The binder covers a largely nonpolar surface of bacterial 2-amino-4-hydroxy-6-hydroxymethyldihydropteridine pyrophosphokinase. At its centre lies a target helix rich in alanine, glycine and leucine, flanked by one loop bearing a proline and another bearing a valine and a phenylalanine. The binder is a 90-residue miniprotein that meets this surface with its second and third helices.

Target sequence: MRKSVAAISLGSNLGDRAALLRKALASLALLPGTRVVVRSAFLETDAVGPPQPRFLNGAAILETTLSPEALLGALLGIESALGRMRSVEKGPRVIDLDLLTYGQNRSHTVFLSLPHPQLHRREFVLEPLSMIAPKLMVPGRGRVSDLLAKIRG

Starting binder sequence: MKKEFLEKLEKLKEIAEEDFEELKEAYKDKPEVQEKIEKHKEELLKAYDKMKKTLEEMKEEELEIFGNLFINGFRIIQKKFLKILKEEIK

Folding the sequences together gives this model.
């Protein structure tokens, strides 16, 4: 059975953020041909952009037999399910799941960008990812730990 | 049950193909844009084929639990894909 390694970013800034991140991780672990190898602690970070509540962010490493396209679909399906289940009255998105890397795949299509085009610029992604996979090579960008050091100056 | 999810995926493909035909018509006098639209169509169709293979390989128990999750996720991606393409070809 062919398995690939994928890195995932998780974030939430509405409701019970830790509970939502734990539910997202549980959903990931139940996906066909998929297991969560390791996940980071959750870190609190300031939101980027307009004023809004602070985020909890984390990272996870998966092993999966899903194609990158199917995995991306699953991530968005989980986001939708958790957002829809959370509240009818409170408004929108409560969870963000991003596909960061999938093996050493490089893709620059509108459908799927691998590695994630912004991961090398986002401390809220790199910090939790570095806690669990500091030596992970991001195709075309370098090691996670080096990328984190670079943005910290 | 598998046939049901494959039919749902086929309907999404049909919607996408209709959207691409509308874009091609809107830009019929711009060959460079036509080529970009066709390239992006090919990218989406390859993703569609991989999702189709994923559903075909699932066991019935897995489809019962996850079938709608994958279909809904792909619908979201497809809408986002078209929106981004429209912005790029303006």
């Amino acid at each position: 059975m062919r398995k690939s390694v994928a890195a995932i970013s998780l974030g939430s800034n509405l409701g019970d953020r830790a509970a939502l991140l734990r539910k997202a991780l549980a959903s990931l672990a139940l996906l066909p041909g998929t297991r969560v190898v390791v996940r980071s602690a959750f870190l609190e970070t300031d939101a980027v952009g307009p004023p809004q509540p602070r985020f909890l962010n984390g990272a996870a490493i998966l092993e999966t037999t899903l194609s990158p396209e199917a995995l991306l679909g699953a991530l968005l399906g989980i986001e939708s399910a958790l957002g829809r289940m959370r509240s009818v009255e409170k408004g929108p998105r409560v969870i963000d799941l991003d596909l960061l890397t999938y093996g050493q795949n490089r893709s620059h299509t509108v459908f799927l960008s691998l590695p994630h085009p912004q991961l090398h610029r986002r401390e809220f992604v790199l910090e939790p990812l570095s806690m669990i996979a500091p030596k992970l090579m991001v195709p075309g960008r370098g090691r996670v730990s080096d990328l984190l050091a670079k943005i910290r100056g | 049950m598998k046939k049901e999810f494959l039919e749902k995926l086929e309907k999404l493909k049909e919607i996408a193909e209709e959207d691409f035909e509308e874009l091609k018509e809107a830009y019929k006098d711009k060959p460079e844009v036509q080529e970009k639209i066709e390239k992006h169509k090919e990218e989406l169709l390859k993703a569609y084929d991989k999702m189709k293979k994923t559903l075909e390989e699932m066991k019935e128990e897995e489809l019962e639990i996850f079938g709608n999750l994958f279909i809904n996720g792909f619908r979201i991606i497809q809408k986002k894909f078209l929106k981004i393409l429209k912005e790029e070809i303006k």

Every structure and binding outcome described here is predicted by computation, not measured. Each trial mutates the working design, meaning the best binder so far, and is compared with it. Mutations always refer to the binder, and target residues are identified as such.

## Trial 1: F70Y

F70Y adds a hydroxyl to a helix 3 ring that rests against target P32, L66, A70 and A74. For this variant, we would expect weaker binding than for the working design. The tyrosine keeps these contacts except the one with target A70. A hydroxyl is probably a poor match for such nonpolar surroundings, and F70 stays.

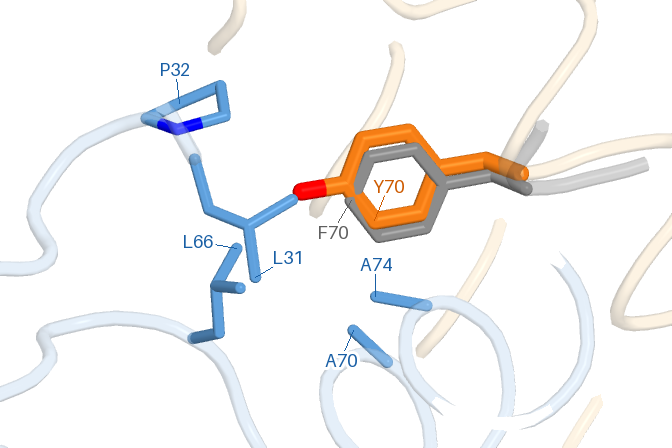
F70Y beside target L31, P32, L66, A70 and A74, with the old side chain in gray, the new one in orange and target residues in blue. Each close-up shows one of several predicted models, with close polar atoms joined by dashes; some don't hold up in repeat predictions, and the text doesn't count them.

## Trial 2: F70W

F70W places a larger ring in the same site, among target P32, L66, A70 and A74. Predicted binding deteriorates. Tryptophan retains these partners and binder L69 gains target I78, but binder F74 loses target F111 and binder I77 loses target L72. The extra bulk may disturb packing farther along the helix.

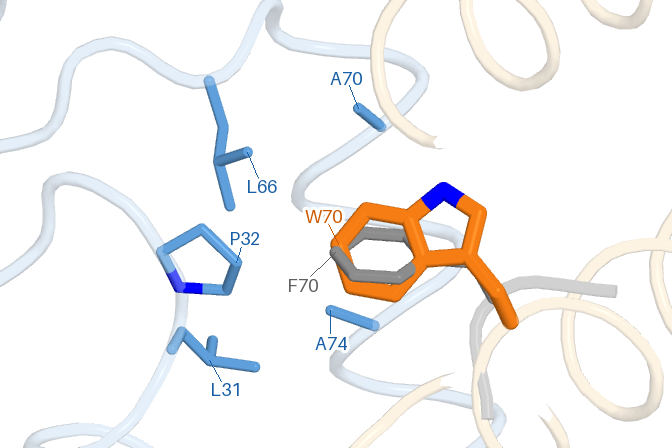
F70W with target L31, P32, L66, A70 and A74.

## Trial 3: A47P+L69Q

A47P+L69Q changes a helix 2 alanine touching target F111 and a helix 3 leucine lying over target A74 and G77. Assessed computationally, the variant binds far less strongly than the working design. It has no reliable placement on the target, so its contacts are unknown. Proline may disrupt helix 2, and glutamine may suit the nonpolar patch poorly, but the effects cannot be separated.

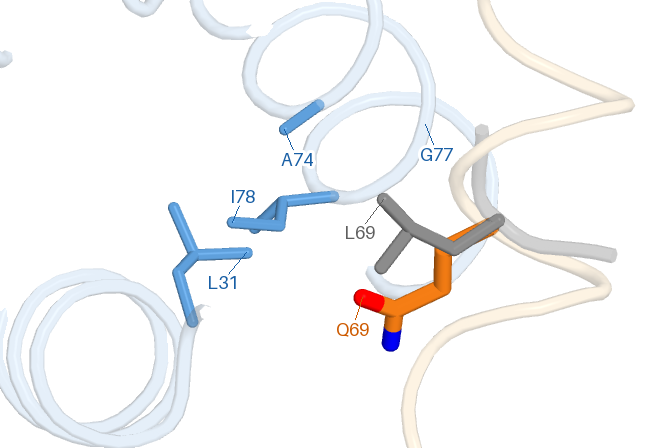
L69Q with target L31, A74, G77 and I78.

## Trial 4: F74M

F74M replaces a helix 3 ring that contacts target F111 with a flexible, unbranched side chain. With it in place, the binder is predicted to bind far better, and F74M enters the working design. M74 makes no persistent target contact, while binder K50 gains target S67. The contacts hardly explain so large a gain, although removing the ring may let the helices settle more comfortably.

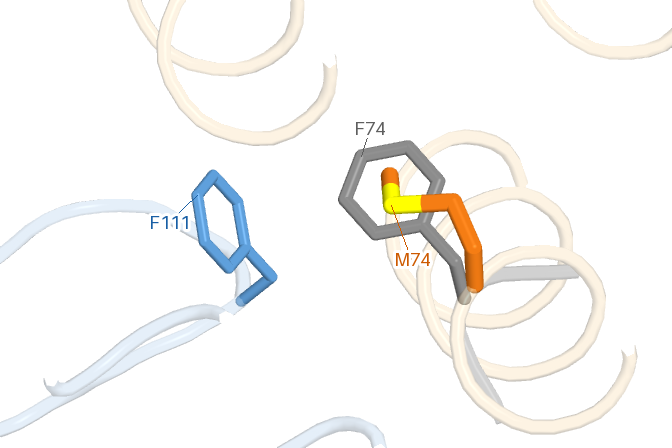
F74M beside target F111.

## Trial 5: F66Y+L69A

F66Y+L69A alters helix 3, where F66 touches target L30, L31 and P32, and L69 now covers target A74, G77 and I78. Introducing the pair sharply lowers predicted affinity. No dependable bound arrangement emerges. Alanine may leave the target helix poorly covered, or the new hydroxyl may be hard to accommodate.

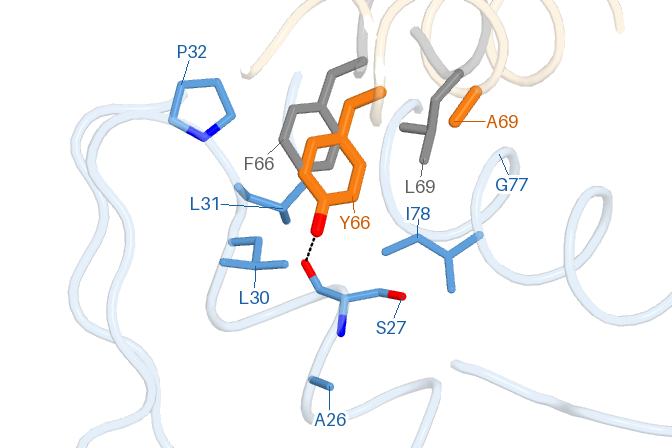
F66Y+L69A with nearby target residues, including L30, L31, P32, G77 and I78.

## Trial 6: K39F

K39F replaces a helix 2 lysine that has no lasting contact with the target. In the models, the variant seems to bind less strongly than the working design. The phenylalanine finds no stable partner on the target either, so the contacts do not explain the decline.

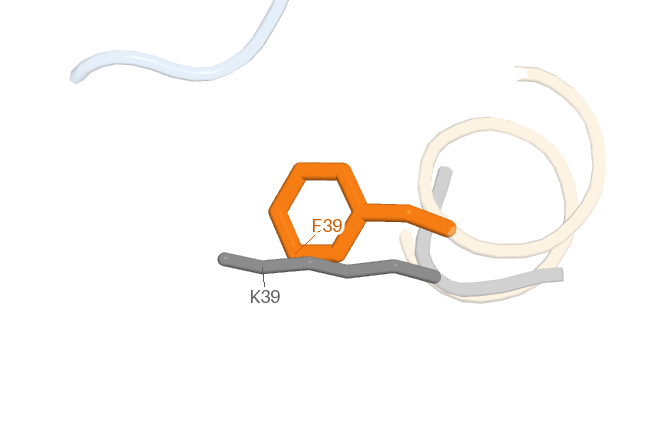
K39F, with no target residue near enough to be drawn.

## Trial 7: L69Y+L85M

L69Y+L85M changes two helix 3 leucines, the first on target A74, G77 and I78 and the second only grazing target V110. We would expect much weaker binding than for the working design. Y69 trades target A74 for A81, M85 remains marginal, and binder F66 loses target P32. The ring may be too large to lie flat here, though a contribution from L85M is not excluded.

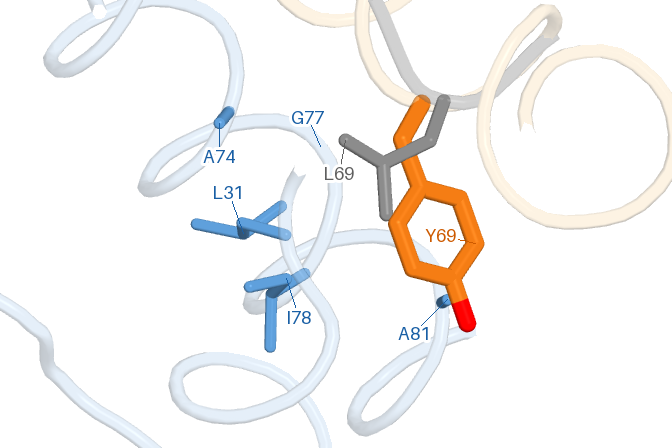
L69Y with target L31, A74, G77, I78 and A81.

## Trial 8: M51L+G73I

M51L+G73I replaces a helix 2 methionine on target A70 and a helix 3 glycine that lightly brushes target G73, L76 and G77. Modelled binding deteriorates severely, and the complex cannot be predicted with confidence. Facing glycines let helices approach closely, so isoleucine could wedge them apart. That reading is tentative because M51L is also present.

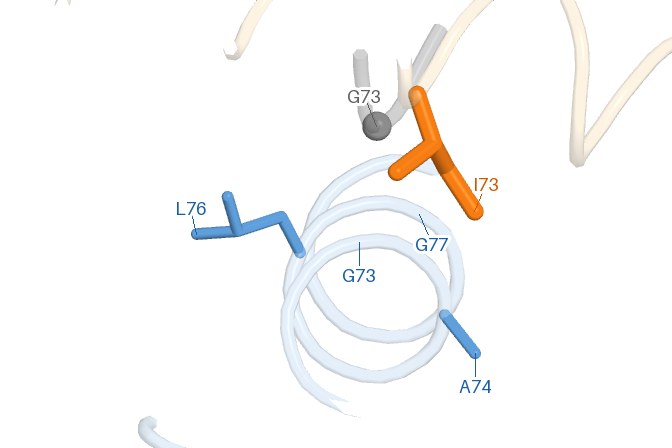
Binder G73I opposite target G73, A74, L76 and G77.

## Trial 9: E57L

E57L removes a helix 2 glutamate that contacts target M1, outside the main patch. In the computed comparison, the variant binds less strongly than the working design. Leucine scarcely reaches target M1. The weakened contact, or the loss of a charge at the rim, may account for the decline.

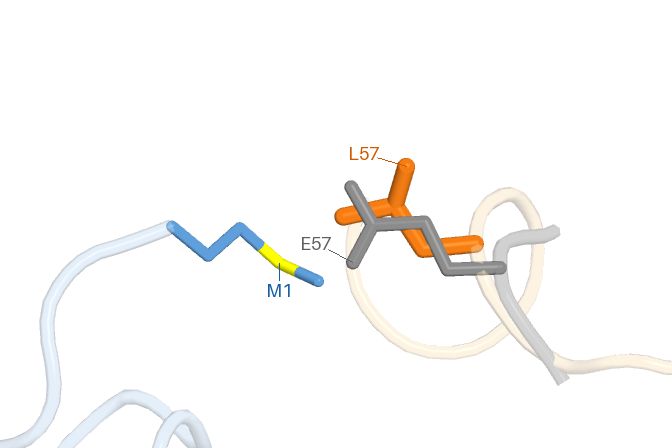
E57L beside target M1.

## Trial 10: E43H+A47F

E43H+A47F changes helix 2, where E43 touches target T109 and A47 touches target E69 and F111. With both in place, the binder is predicted to bind about equally well, and neither is carried forward. H43 keeps target T109, while F47 contacts target E69, L72 and L112. Target F111 loses binder residues 44 and 47 but gains binder K80, suggesting a repacking whose gains and losses cancel.

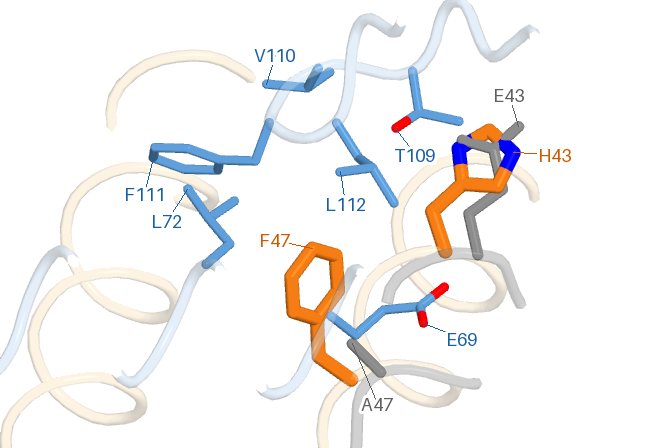
E43H+A47F with target E69, L72, T109, V110, F111 and L112.

## Trial 11: F66H+I76D

F66H+I76D makes two helix 3 positions polar: F66, on target L30, L31 and P32, and I76, on target L76. Introducing them lowers predicted affinity. H66 forms a hydrogen bond to the backbone of target L30 and keeps target P32, but loses target L31. D76 still meets target L76, whereas binder I77 no longer does. The new bond apparently fails to offset the lost packing and a charge placed beside leucine.

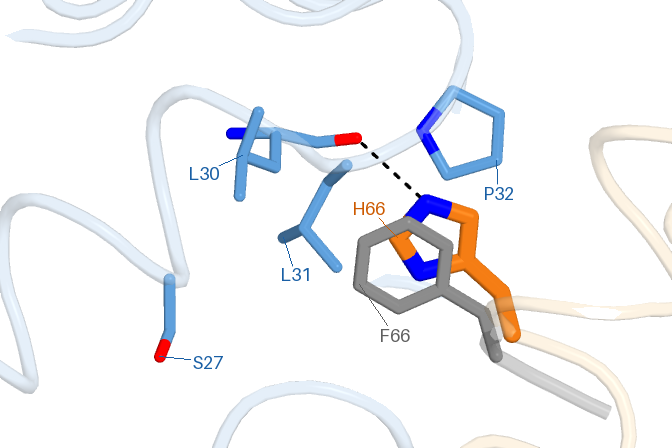
F66H with target S27, L30, L31 and P32.

## Trial 12: E43M+N72T

E43M+N72T replaces the helix 2 glutamate on target T109 and a helix 3 asparagine without a regular target partner. The modelled variant appears to bind far less strongly than the working design. M43 keeps target T109, T72 skims target S80, and binder L44 loses target F111. That loss also occurs in trial 10 without a net penalty, so the contacts leave this drop unexplained.

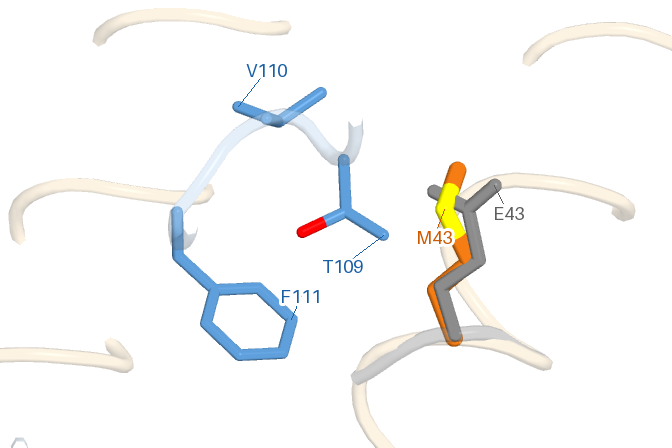
E43M with target T109, V110 and F111.

## Trial 13: A47D+L69V

A47D+L69V puts an acid in place of the alanine against target E69 and F111, and shortens the leucine on target A74, G77 and I78. Binding is expected to be far weaker than that of the working design. The prediction yields no trustworthy binding geometry. Aspartate may repel target E69 and valine may lack reach, but neither mutation is tested alone.

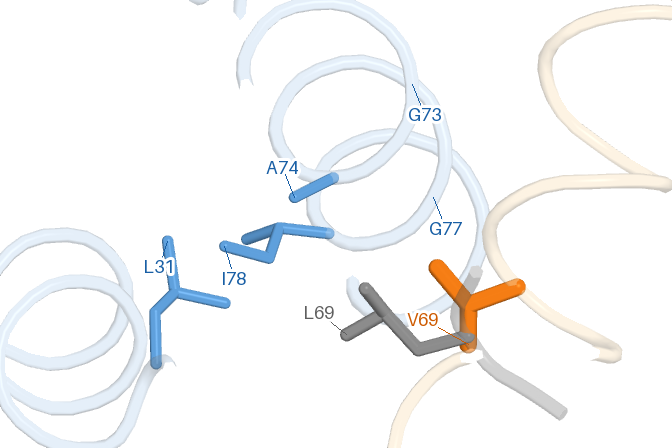
L69V with target L31, G73, A74, G77 and I78.

## Trial 14: L69I+I84N

L69I+I84N changes the leucine on target A74, G77 and I78, together with an isoleucine late in helix 3 that rests on target V110. Predicted binding improves, and both mutations join F74M in the working design. I69 keeps target G77 and I78, N84 forms a hydrogen bond to the backbone of target V110, and binder F66 loses target P32. An amide is a plausible partner for accessible loop backbone, but the gain belongs to the pair.

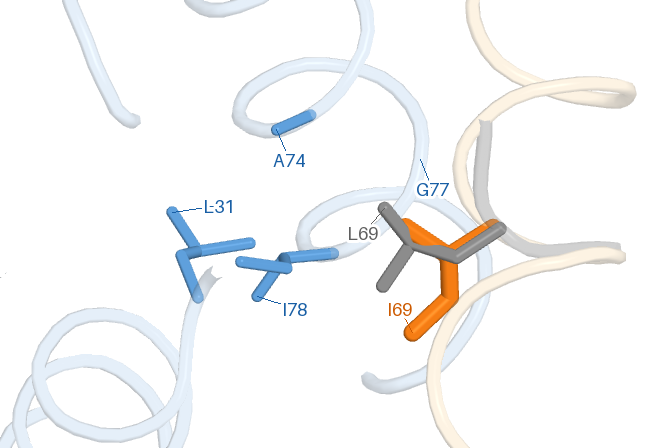
L69I with target L31, A74, G77 and I78.

## Trial 15: T54M

T54M lengthens a helix 2 residue that sits against target A70. As assessed by prediction, the variant binds much less strongly than the working design. M54 contacts target L66 instead, and binder F66 regains target P32. However, binder L44, K50 and I69 lose target F111, S67 and I78, respectively. Such scattered losses suggest that the longer side chain shifts the whole binder.

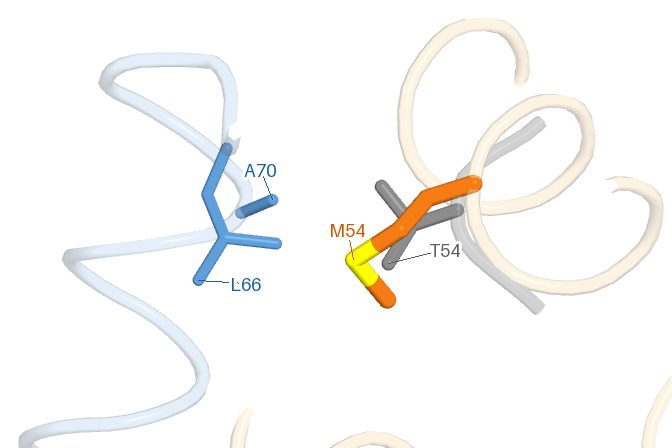
T54M with target L66 and A70.

## Trial 16: L44I

L44I moves the branch point of a helix 2 side chain touching target F111. With this mutation, modelled binding is about the same, and L44 is retained. Isoleucine also contacts target F111, so either aliphatic shape seems adequate beside the ring.

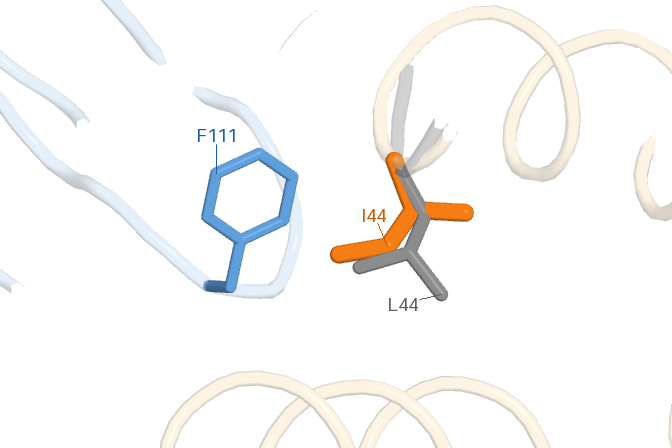
L44I beside target F111.

## Trial 17: A47K

A47K substitutes a long, positively charged side chain for the alanine against target E69 and F111. Introducing it greatly lowers predicted affinity. K47 keeps both partners and forms a salt bridge with target E69, but binder K50 stops packing against target S67 and E69, and binder E43 loses target T109. The new lysine may compete with K50 for an acid that is already paired.

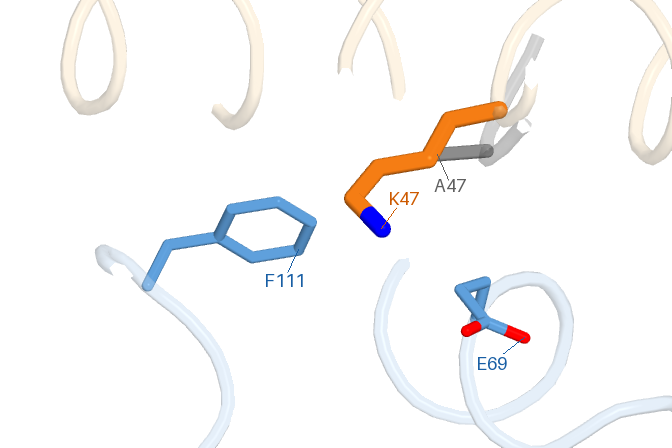
A47K with target E69 and F111.

## Trial 18: I69E

I69E places a carboxylate where helix 3 covers target G77 and I78. The predictions suggest that this variant binds far less strongly than the working design. The glutamate keeps only target G77, and binder F70 loses target L31. Partly burying a charge against this nonpolar patch is probably costly.

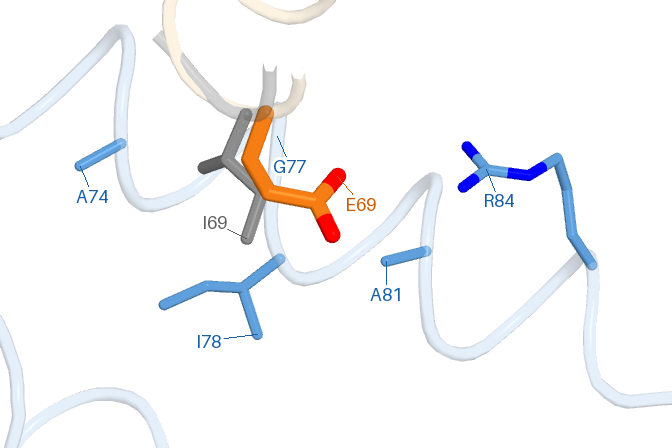
I69E with target A74, G77, I78, A81 and R84.

## The final design and the target's preferences

The best design overall is that of trial 14, carrying L69I+F74M+I84N. It is predicted to bind far better than the starting design, and its interface is modelled with confidence.

Final binder sequence: MKKEFLEKLEKLKEIAEEDFEELKEAYKDKPEVQEKIEKHKEELLKAYDKMKKTLEEMKEEELEIFGNIFINGMRIIQKKFLKNLKEEIK

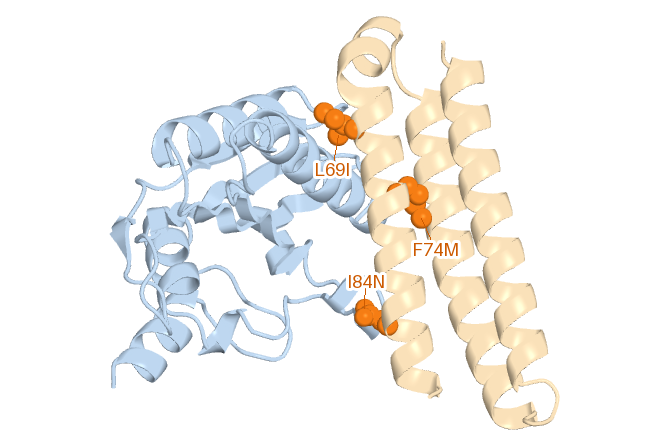
The final complex, with the target in pale blue, the binder in pale orange and the side chains changed by L69I+F74M+I84N as orange spheres.

The predictions favor a closely fitted, nonpolar face on binder helix 3. Position 70 spans target L31, P32, L66, A70 and A74, and does better with phenylalanine than with tyrosine or tryptophan. Binder F66 covers target L30 and L31, and isoleucine or leucine at 69 covers target G77 and I78. Binder I76, I77 and F81 continue this face across target L72, L76, V110 and F111. Methionine is strongly favored over phenylalanine at 74 despite lacking a lasting contact. Asparagine at 84, favored together with I69, offers a hydrogen bond to the loop backbone.

On binder helix 2, the favored arrangement has leucine or isoleucine at 44 against target F111, K50 in a salt bridge with target E69, and M51 and the compact T54 against target A70. Position 47 suits alanine and, alongside E43H, tolerates phenylalanine, so charge seems to matter more there than size.

Single mutations argue against lysine at binder position 47, glutamate at 69 and methionine at 54, and against the peripheral substitutions K39F and E57L. Paired mutations suggest, less directly, avoiding proline or aspartate at 47, bulk at 73, small or aromatic residues at 69, and polar residues at 66 and 76. Overall, the predictions favor preserving the broad nonpolar fit and adding polar interactions only where they leave it largely intact.